The target was an mRNA interferase from Fusobacterium.

Target sequence: MVERGDIIIINFDPIKRHEQVGKRPVLVISNEKFYKIFKLAVILPITNNTKDFPFHVLLDNRTNIKGAILCEYLKTVDLEERKYNKVEELPEDLLEEVLEKVSLIFQ

Starting minibinder sequence: SLEAIRRFLMQERFKRVFVRALLRASGSSSDDEFLRAMAKAFREVAEALRRSGDEDTGEKIRALEEAARLIEELIS

Predicted starting complex, target first:
């Protein structure tokens, strides 16, 4: 089960030949009901390779996962057929910042 | 069907408008209430696009309305 604010590791499908086989950290921004009903999640990628860009939100010392949340690169993923693990929860202030940026980008 | 709406919601070409609608949806007391809020939000975004008069909105409007219809079919 996933809910808004969860940082999870998703194992992306290796048969996408141009992508590395790998577990990747992502932030869940969809709510629990969306996951419960559809087994889908709206996610934002987390990466260490960041440029200084206004739609990124930097992680700080409060999380074990490091890097930046890329608010402009959201994706809907099927969690019924993917392996994933919850790692931690994003602090509330950073989550609010992320949701504000997403709302502005996708209005 | 559930599978039909799941596939539809994953289409990358409409992700911007689907996420815009998903962010407007709130309602957490029952699954049916969430589905109604979600369908309403999808139709509201479609209506907003229709009023904007922007070109290139026809496919997005149809996608939002189709998603809303598929969601409504799940309501018991």
């Amino acid at each position: 089960m996933v809910e808004r604010g969860d940082i999870i590791i998703i194992n992306f499908d290796p048969i996408k030949r141009h992508e590395q086989v790998g577990k990747r950290p992502v932030l869940v921004i969809s709510n629990e009901k969306f996951y419960k009903i559809f087994k889908l999640a709206v996610i934002l990628p987390i990466t260490n390779n960041t440029k200084d860009f206004p739609f990124h939100v930097l992680l700080d010392n409060r999380t074990n996962i490091k890097g930046a949340i890329l608010c402009e690169y959201l994706k809907t993923v099927d969690l019924e057929e993917r392996k994933y693990n919850k790692v931690e929860e994003l602090p509330e202030d950073l989550l609010e910042e992320v949701l504000e940026k997403v709302s502005l980008i996708f209005q | 069907s559930l599978e039909a709406i799941r596939r539809f919601l994953m289409q990358e070409r409409f992700k911007r408008v689907f996420v815009r609608a998903l962010l407007r949806a709130s309602g957490s007391s029952s699954d049916d209430e969430f589905l109604r809020a979600m369908a309403k939000a999808f139709r509201e975004v479609a209506e907003a696009l229709r009023r904007s008069g922007d070109e290139d909105t026809g496919e997005k409007i149809r996608a939002l309305e189709e998603a809303a219809r598929l969601i409504e079919e799940l309501i018991s």

All structures and binding effects described here were computed, and none was measured.

## Variant 1: Arg6Lys

Arg6, in binder helix 1, formed salt bridges with target Asp78 and Glu80, lay against Phe38 and Leu40, and hydrogen-bonded to the Phe38 backbone. Modeling suggested that with Arg6Lys the binder lost much of its affinity. Lysine kept the salt bridges, but the binder shifted, and neither Lys6 nor Leu2 held on to target Phe38. That loss probably mattered, since the charge was unchanged. The starting design remained the parent, the best design so far.

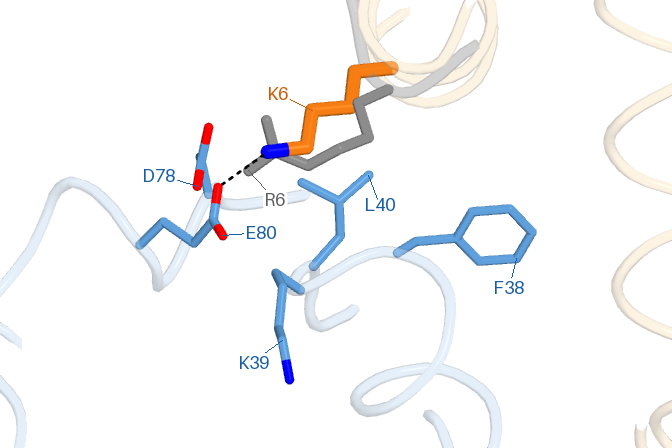
Arg6Lys, with the old side chain in gray, the new one in orange, and target Phe38, Leu40, Asp78 and Glu80 in blue. Each close-up shows one of several predicted models, with close polar atoms joined by dashes; the text goes by what most predictions agree on, which may be fewer bonds.

## Variant 2: Lys15Gln

Lys15, in binder helix 2, hydrogen-bonded to the backbone of target Leu74. The computed effect of Lys15Gln was an increase in binding. Glutamine rested against target Leu74 and Lys75 and hydrogen-bonded to the backbone and side chain of Thr76. A neutral amide, able to donate and accept hydrogen bonds, plausibly suited this strand better than a positive charge beside Lys75. This variant became the parent.

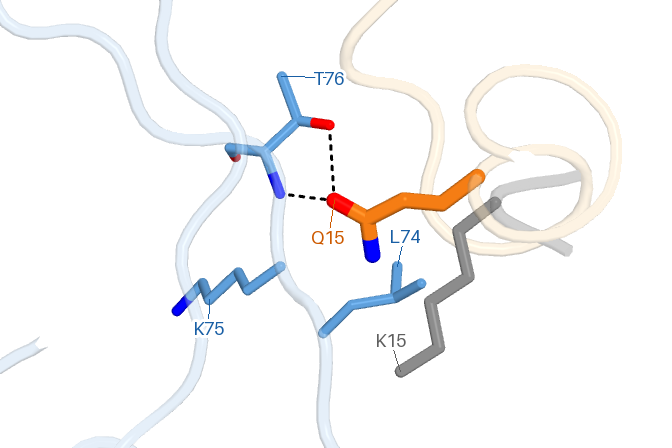
Lys15Gln beside target Leu74, Lys75 and Thr76.

## Variant 3: Arg6Asn, Gln15Arg, Arg16Glu

In the parent, Arg6 paired with target Asp78 and Glu80, Gln15 bonded to target Thr76, and Arg16 touched target Phe106. Together, the substitutions were predicted to reduce affinity sharply. No reliable bound arrangement emerged, so the removal of the Arg6 salt bridges was only one possible cause. The changes were dropped.

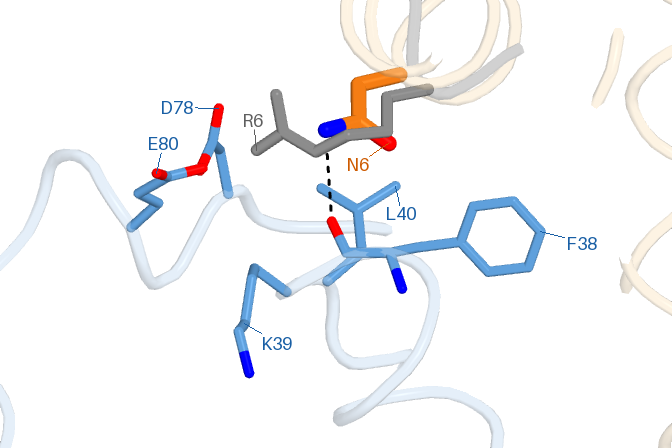
Arg6Asn near target Phe38, Leu40, Asp78 and Glu80.

## Variant 4: Leu22Ile

Leu22, in binder helix 2, lay against target Phe34. Leu22Ile had essentially no effect on modeled binding. Isoleucine kept that contact and also reached target Val42, while binder Leu23 met target Ile29. This hydrophobic site apparently accepted either isomer, and the parent was retained.

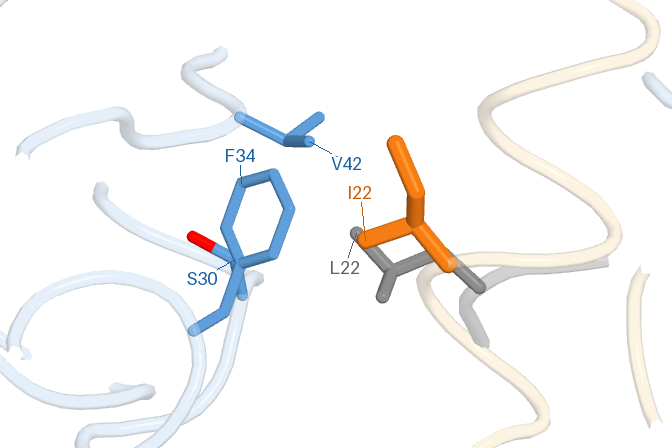
Leu22Ile with target Ser30, Phe34 and Val42.

## Variant 5: Arg16Leu, Leu22Ile, Ser29Lys

On binder helix 2, Arg16 touched target Phe106 and Leu22 touched target Phe34, while Ser29 in the following loop only grazed target Lys33. Introducing these changes raised the predicted affinity, and the variant became the parent.

Leu16 settled against target Leu74, Ile105 and Phe106, Ile22 added target Val42, and the Lys29 backbone hydrogen-bonded to target Lys33. Binder Val19 and Leu23 also reached Phe106. Fuller coverage of this hydrophobic patch was a likely reason. Leu22Ile alone had been neutral, but the contributions of the other changes could not be separated.

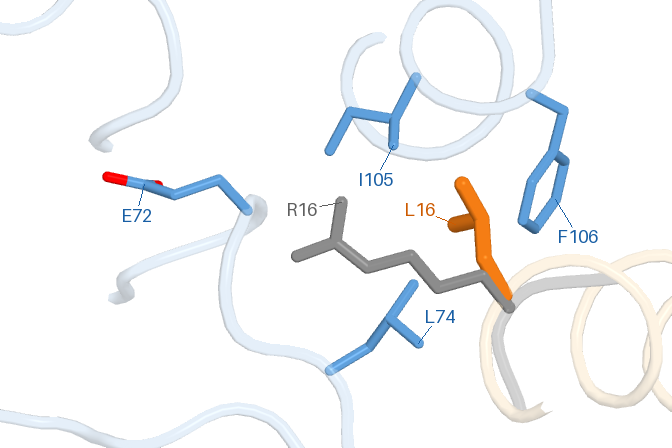
Arg16Leu among target Glu72, Leu74, Ile105 and Phe106.

## Variant 6: Met38Val

Met38, in binder helix 3, contacted target Phe34 and Phe38. With Met38Val, predicted binding worsened greatly. Valine made no lasting contact with the target, probably because its short, branched side chain could not reach rings that the long, flexible methionine could. Met38 stayed.

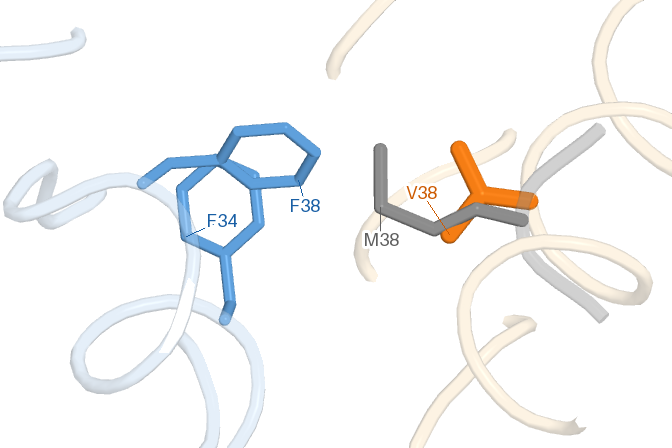
Met38Val facing target Phe34 and Phe38.

## Variant 7: Arg20Tyr

Arg20, in binder helix 2, leaned on target Phe106. Modeling suggested that Arg20Tyr cost a great deal of affinity. Tyrosine still touched Phe106, but elsewhere binder Gln15 lost its hydrogen bond to the target Thr76 backbone, among other rearrangements. The local contacts did not explain so large an effect. Arg20 was kept.

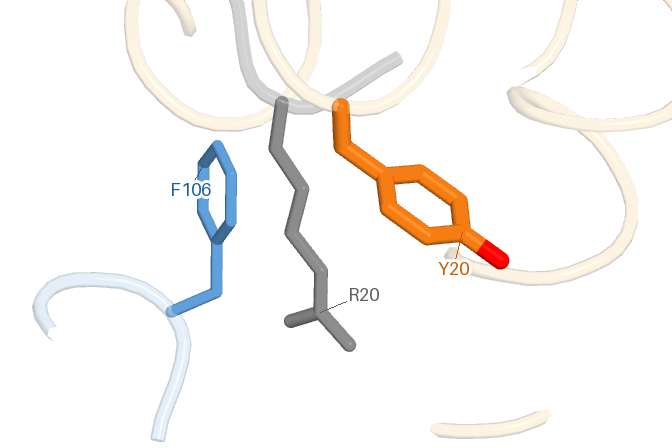
Arg20Tyr next to target Phe106.

## Variant 8: Asp31Glu

Asp31, in binder helix 3, formed salt bridges with target Lys33 and Lys36 and touched Ile37. The computed effect of Asp31Glu on binding was negligible. Glutamate kept the Lys36 bridge and the Ile37 contact but gave up Lys33, suggesting that this basic patch allowed some latitude in where an acid sat. The parent was unchanged.

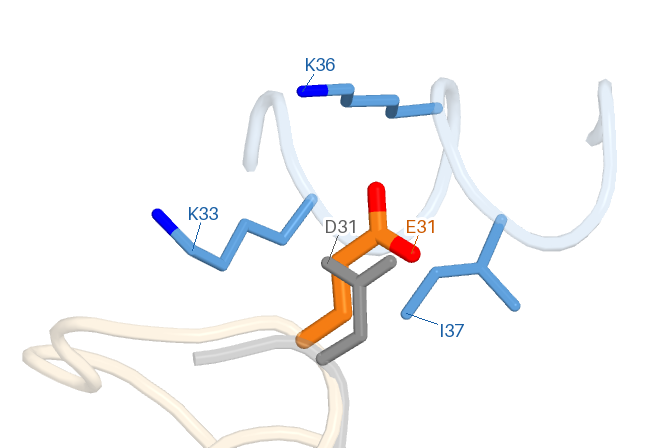
Asp31Glu alongside target Lys33, Lys36 and Ile37.

## Variant 9: Gln15Phe, Val19Ser, Ile22Val

Along binder helix 2, Gln15 bonded to the target Thr76 backbone, Val19 sat against target Val42, Leu74 and Phe106, and Ile22 met target Phe34 and Val42. The substitutions were predicted to reduce affinity severely and were discarded. Phe15 touched Lys75 and Thr76 of the target without the hydrogen bond, Ser19 put a hydroxyl among nonpolar neighbors, and Val22 fell short of Val42. Any of these could have contributed.

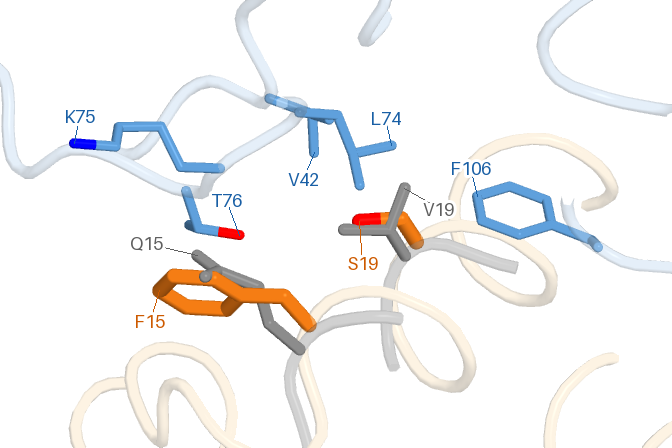
Val19Ser and Gln15Phe with target Val42, Leu74, Lys75, Thr76 and Phe106.

## Variant 10: Gln15Glu, Phe34Pro, Leu35Met

Binder Gln15 engaged target Lys75 and Thr76. In helix 3, binder Phe34 covered target Lys33, Phe34 and Ile37, and Leu35 touched target Ile37 and Phe38. The combination was strongly unfavorable in the model and was set aside.

The binder moved, leaving Glu15 against target Leu74 and Pro34 just brushing target Asn31, while Met35 took over part of the ring's former site. Proline removed an aromatic surface and may have distorted the helix, although its effect was not isolated.

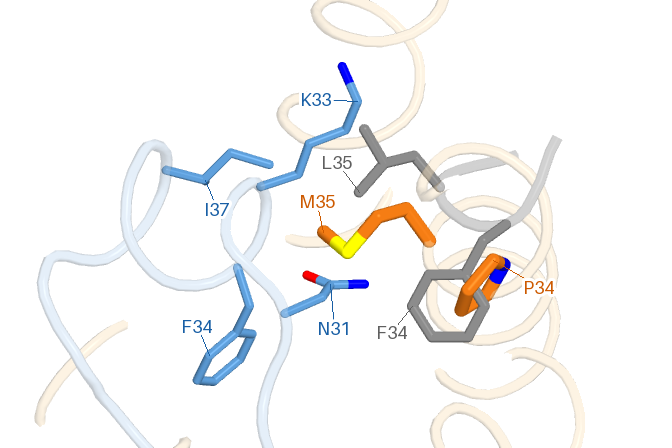
Leu35Met and Phe34Pro near target Asn31, Lys33, Phe34 and Ile37, with the old binder superposed on the new pose.

## Variant 11: Leu2Ile, Arg20Gln, Ile22Tyr

Leu2, in binder helix 1, touched target Phe38, Arg20 touched target Phe106, and Ile22 met target Phe34 and Val42. Introducing these changes lowered the predicted affinity markedly, so none was kept. Ile2 only skimmed the target, whereas Gln20 still reached Phe106. Tyr22 exchanged target Val42 for Ser30, and binder Val19 and Leu23 lost target Phe106 and Ile29, respectively. The bulky ring may have unseated helix 2, though looser contact at position 2 could also have mattered.

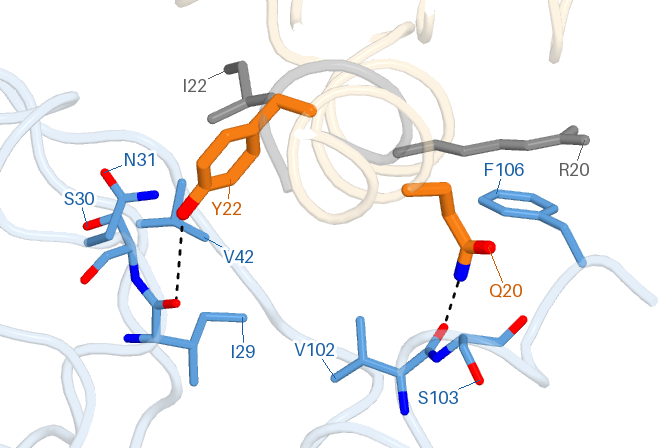
Ile22Tyr and Arg20Gln with target Ile29, Ser30, Val42 and Phe106.

## Variant 12: Phe34Glu

Binder Phe34 lay across Lys33, Phe34 and Ile37 of a target helix. With Phe34Glu, computed binding became far worse. The binder shifted, and glutamate formed a salt bridge with target Arg4 and a hydrogen bond with Asn31, while binder Leu2 and Gln15 lost their usual partners. The new polar bonds apparently could not replace the ring's hydrophobic fit, and phenylalanine stayed.

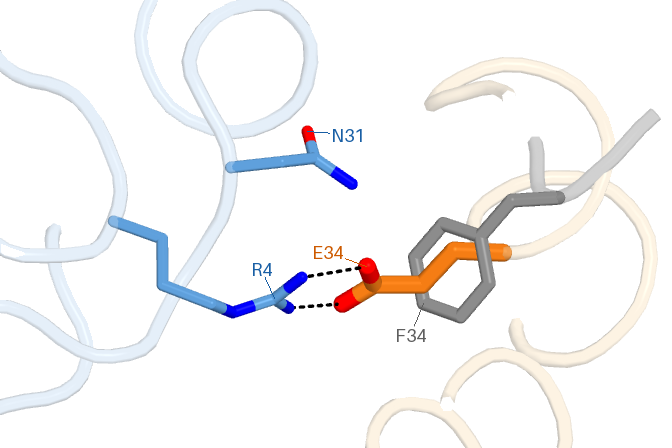
Phe34Glu near target Arg4 and Asn31, with the old binder superposed on the new pose.

## Variant 13: Met10His, Ile22Val, Leu35Phe

Met10, in binder helix 1, touched target Leu40 and Asp78, Ile22 met target Phe34 and Val42, and Leu35 met target Ile37 and Phe38. Modeling suggested that the variant lost much of its affinity, and it was not pursued. The binder could not be placed with confidence. Reshaping hydrophobic side chains on several helices may have spoiled the fit, but no single change could be blamed.

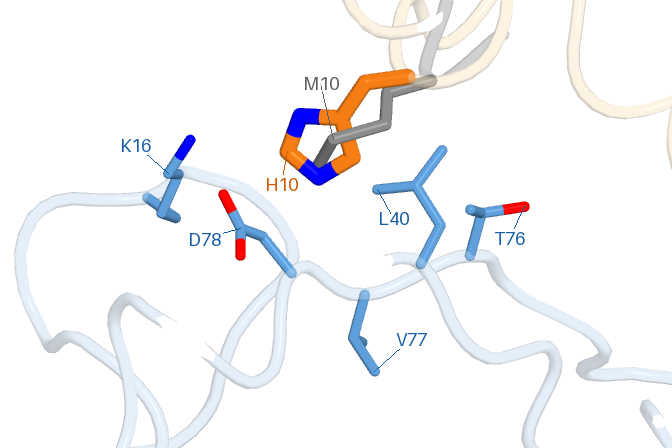
Met10His beside target Leu40, Thr76, Val77 and Asp78.

## Variant 14: Glu12Trp, Val19Tyr, Asp31Val

Glu12, in a binder loop, had no stable target partner. Val19 sat against target Val42, Leu74 and Phe106, and Asp31 paired with target Lys33 and Lys36. The computed effect was a large decrease in binding, and the parent stood. Without a dependable model of the complex, crowding by Tyr19 and loss of the salt bridges remained conjectures.

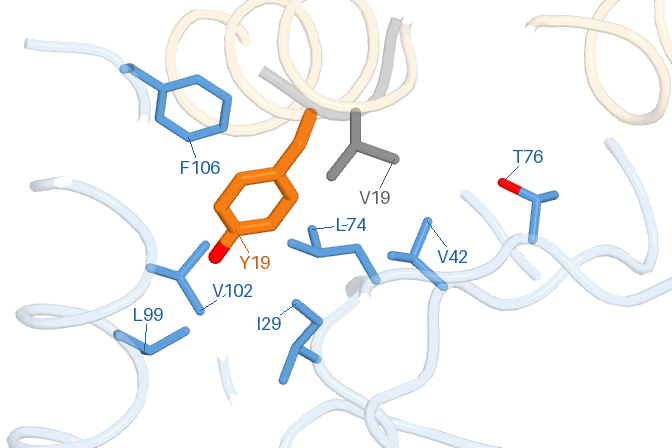
Val19Tyr among target Ile29, Val42, Leu74, Val102 and Phe106.

## Variant 15: Glu12Met, Leu16Met, Leu74Ile

Binder Glu12 made no persistent target contact, Leu16 covered target Leu74, Ile105 and Phe106, and the binder's own Leu74, in helix 4, touched target Phe38. The substitutions were predicted to reduce affinity steeply and were rejected. Although the leucine replacements were chemically mild, the binding geometry became uncertain, leaving no contacts to explain the result.

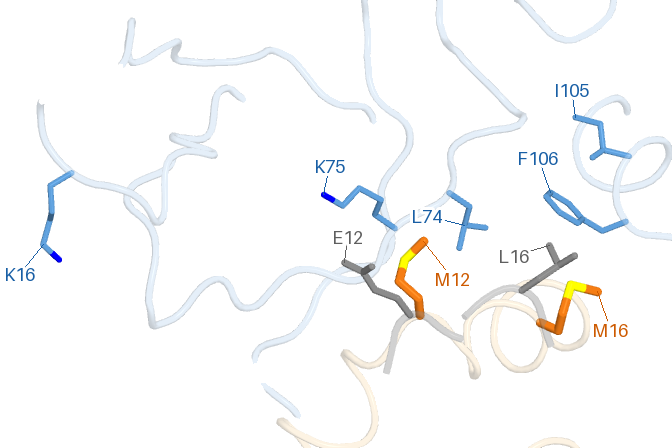
Leu16Met and Glu12Met with target Lys16, Leu74, Lys75, Ile105 and Phe106.

## Variant 16: Leu23Ile

Leu23, in binder helix 2, spanned target Ile29 and Phe106. Leu23Ile was unfavorable for predicted binding. The new residue kept Ile29 and hydrogen-bonded through its backbone to target Arg4, but both it and binder Val19 lost Phe106. Branching closer to the backbone probably left that ring less well covered. Leu23 was retained.

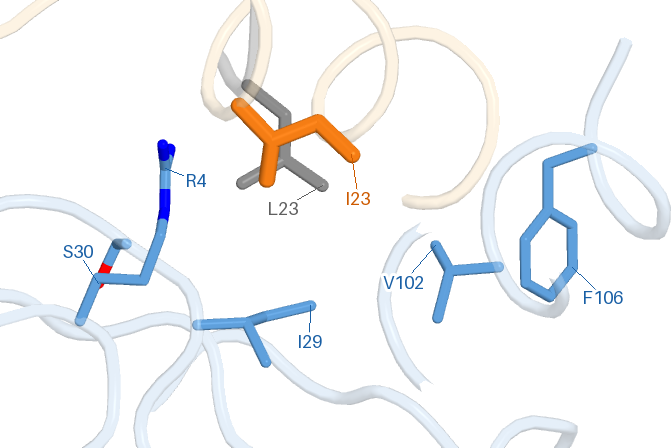
Leu23Ile near target Arg4, Ile29 and Phe106.

## Variant 17: Phe34Ile

The ring of binder Phe34 rested on target Lys33, Phe34 and Ile37. Introducing Phe34Ile greatly lowered the expected affinity, and the parent was kept. No trustworthy bound structure was obtained. Taken with Phe34Glu, this suggested that the site needed the size or flat shape of the ring as well as its hydrophobicity.

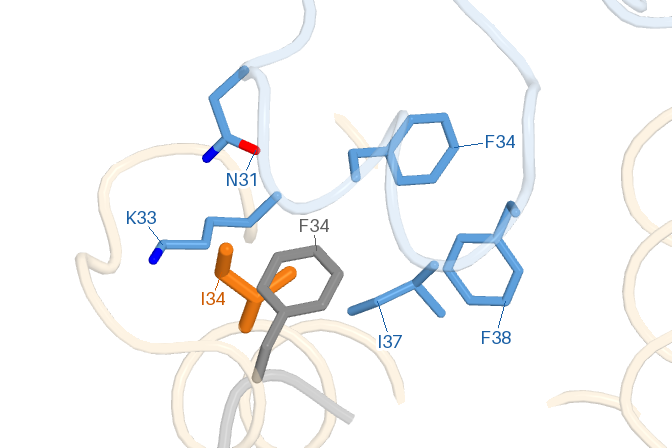
Phe34Ile facing target Asn31, Lys33, Phe34, Ile37 and Phe38.

## Variant 18: Arg6Lys

In the current parent, Arg6 still paired with target Asp78 and Glu80 and engaged Phe38 and Leu40. With Arg6Lys, predicted binding held about steady, and the change was not adopted. Lysine preserved the salt bridges, the Phe38 contact and the hydrogen bond to its backbone, although binder Ile5 lost touch with that ring. The contrast with variant 1 suggested that the intervening changes helped hold the binder in place.

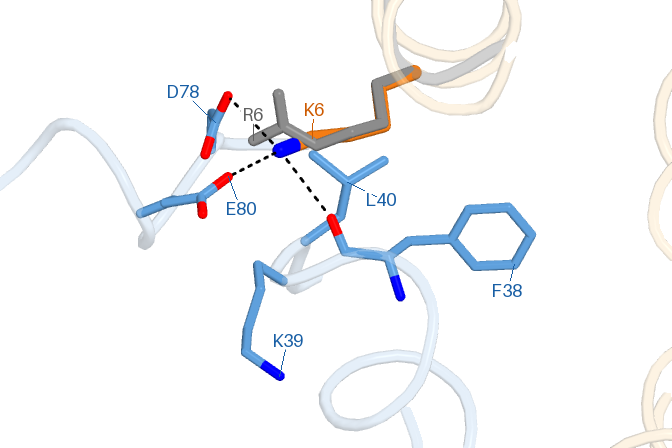
Arg6Lys with target Phe38, Leu40, Asp78 and Glu80.

## Variant 19: Arg6Trp, Ser26Gln, Asp31Thr

Binder Arg6 bridged to target Asp78 and Glu80, loop residue Ser26 lightly touched target Asn31, and binder Asp31 bridged to target Lys33 and Lys36. Modeling suggested a major loss of affinity, and the variant was discarded. No convincing complex formed in the model. Removing complementary charges from separate parts of the interface was a plausible but unproven cause.

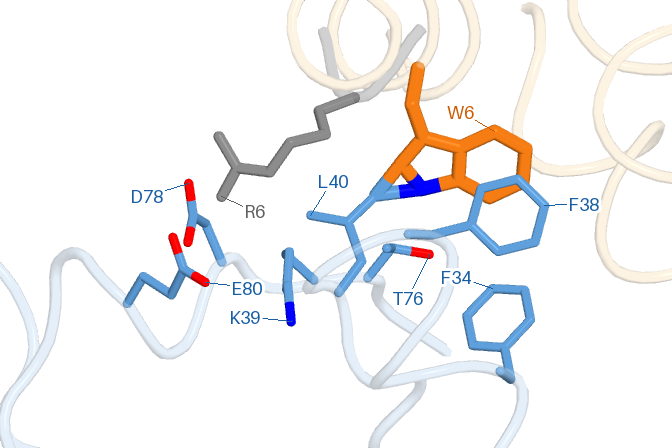
Arg6Trp near target Phe38, Leu40, Asp78 and Glu80.

## The final design

The best design was variant 5, which carried Lys15Gln, Arg16Leu, Leu22Ile and Ser29Lys. It was predicted to bind far better than the starting design, with a confidently modeled interface.

Final sequence: SLEAIRRFLMQERFQLVFVRAILRASGSKSDDEFLRAMAKAFREVAEALRRSGDEDTGEKIRALEEAARLIEELIS

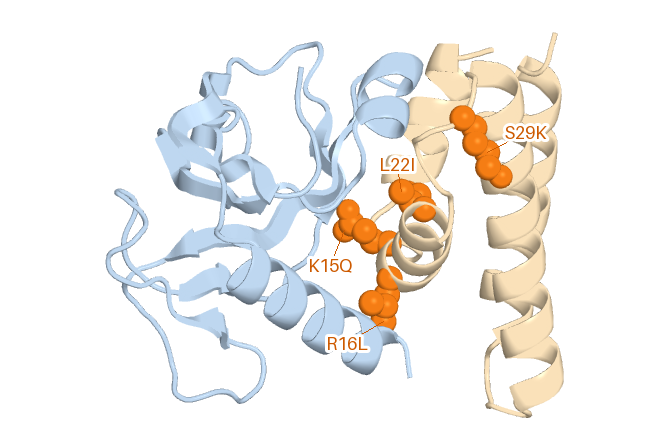
The final complex, with the target in pale blue, the binder in pale orange, and side chains that differ from the start as orange spheres.

## What the target favored

The predictions favored close hydrophobic coverage of two target regions. Around target Phe34, Ile37, Phe38 and Leu40, the binder used Leu2, Ile5, Leu9, Met10, Phe34, Leu35, Met38 and Leu74. Single changes most clearly supported an aromatic ring at binder position 34 and a long nonpolar side chain at 38. Over target Ile29, Val42, Leu74, Ile105 and Phe106, the favored face of helix 2 was aliphatic, with leucine at 16 and 23, valine at 19, and isoleucine at 22, where leucine had done about as well.

Among polar residues, the predictions favored glutamine at binder position 15 for the target Thr76 backbone. They were also consistent with an acid at 31 near target Lys36 and a positive charge at 6 for target Asp78 and Glu80, where arginine was more dependable than lysine.

The predictions argued against shortening binder Met38, removing the Phe34 ring, or placing isoleucine at 23 or tyrosine at 20. Aromatic residues at 15, 19 and 22 and loss of charge at 6 or 31 also fared poorly, though only tested alongside other changes. New polar bonds did not rescue predicted binding when contact with the target's phenylalanines was lost.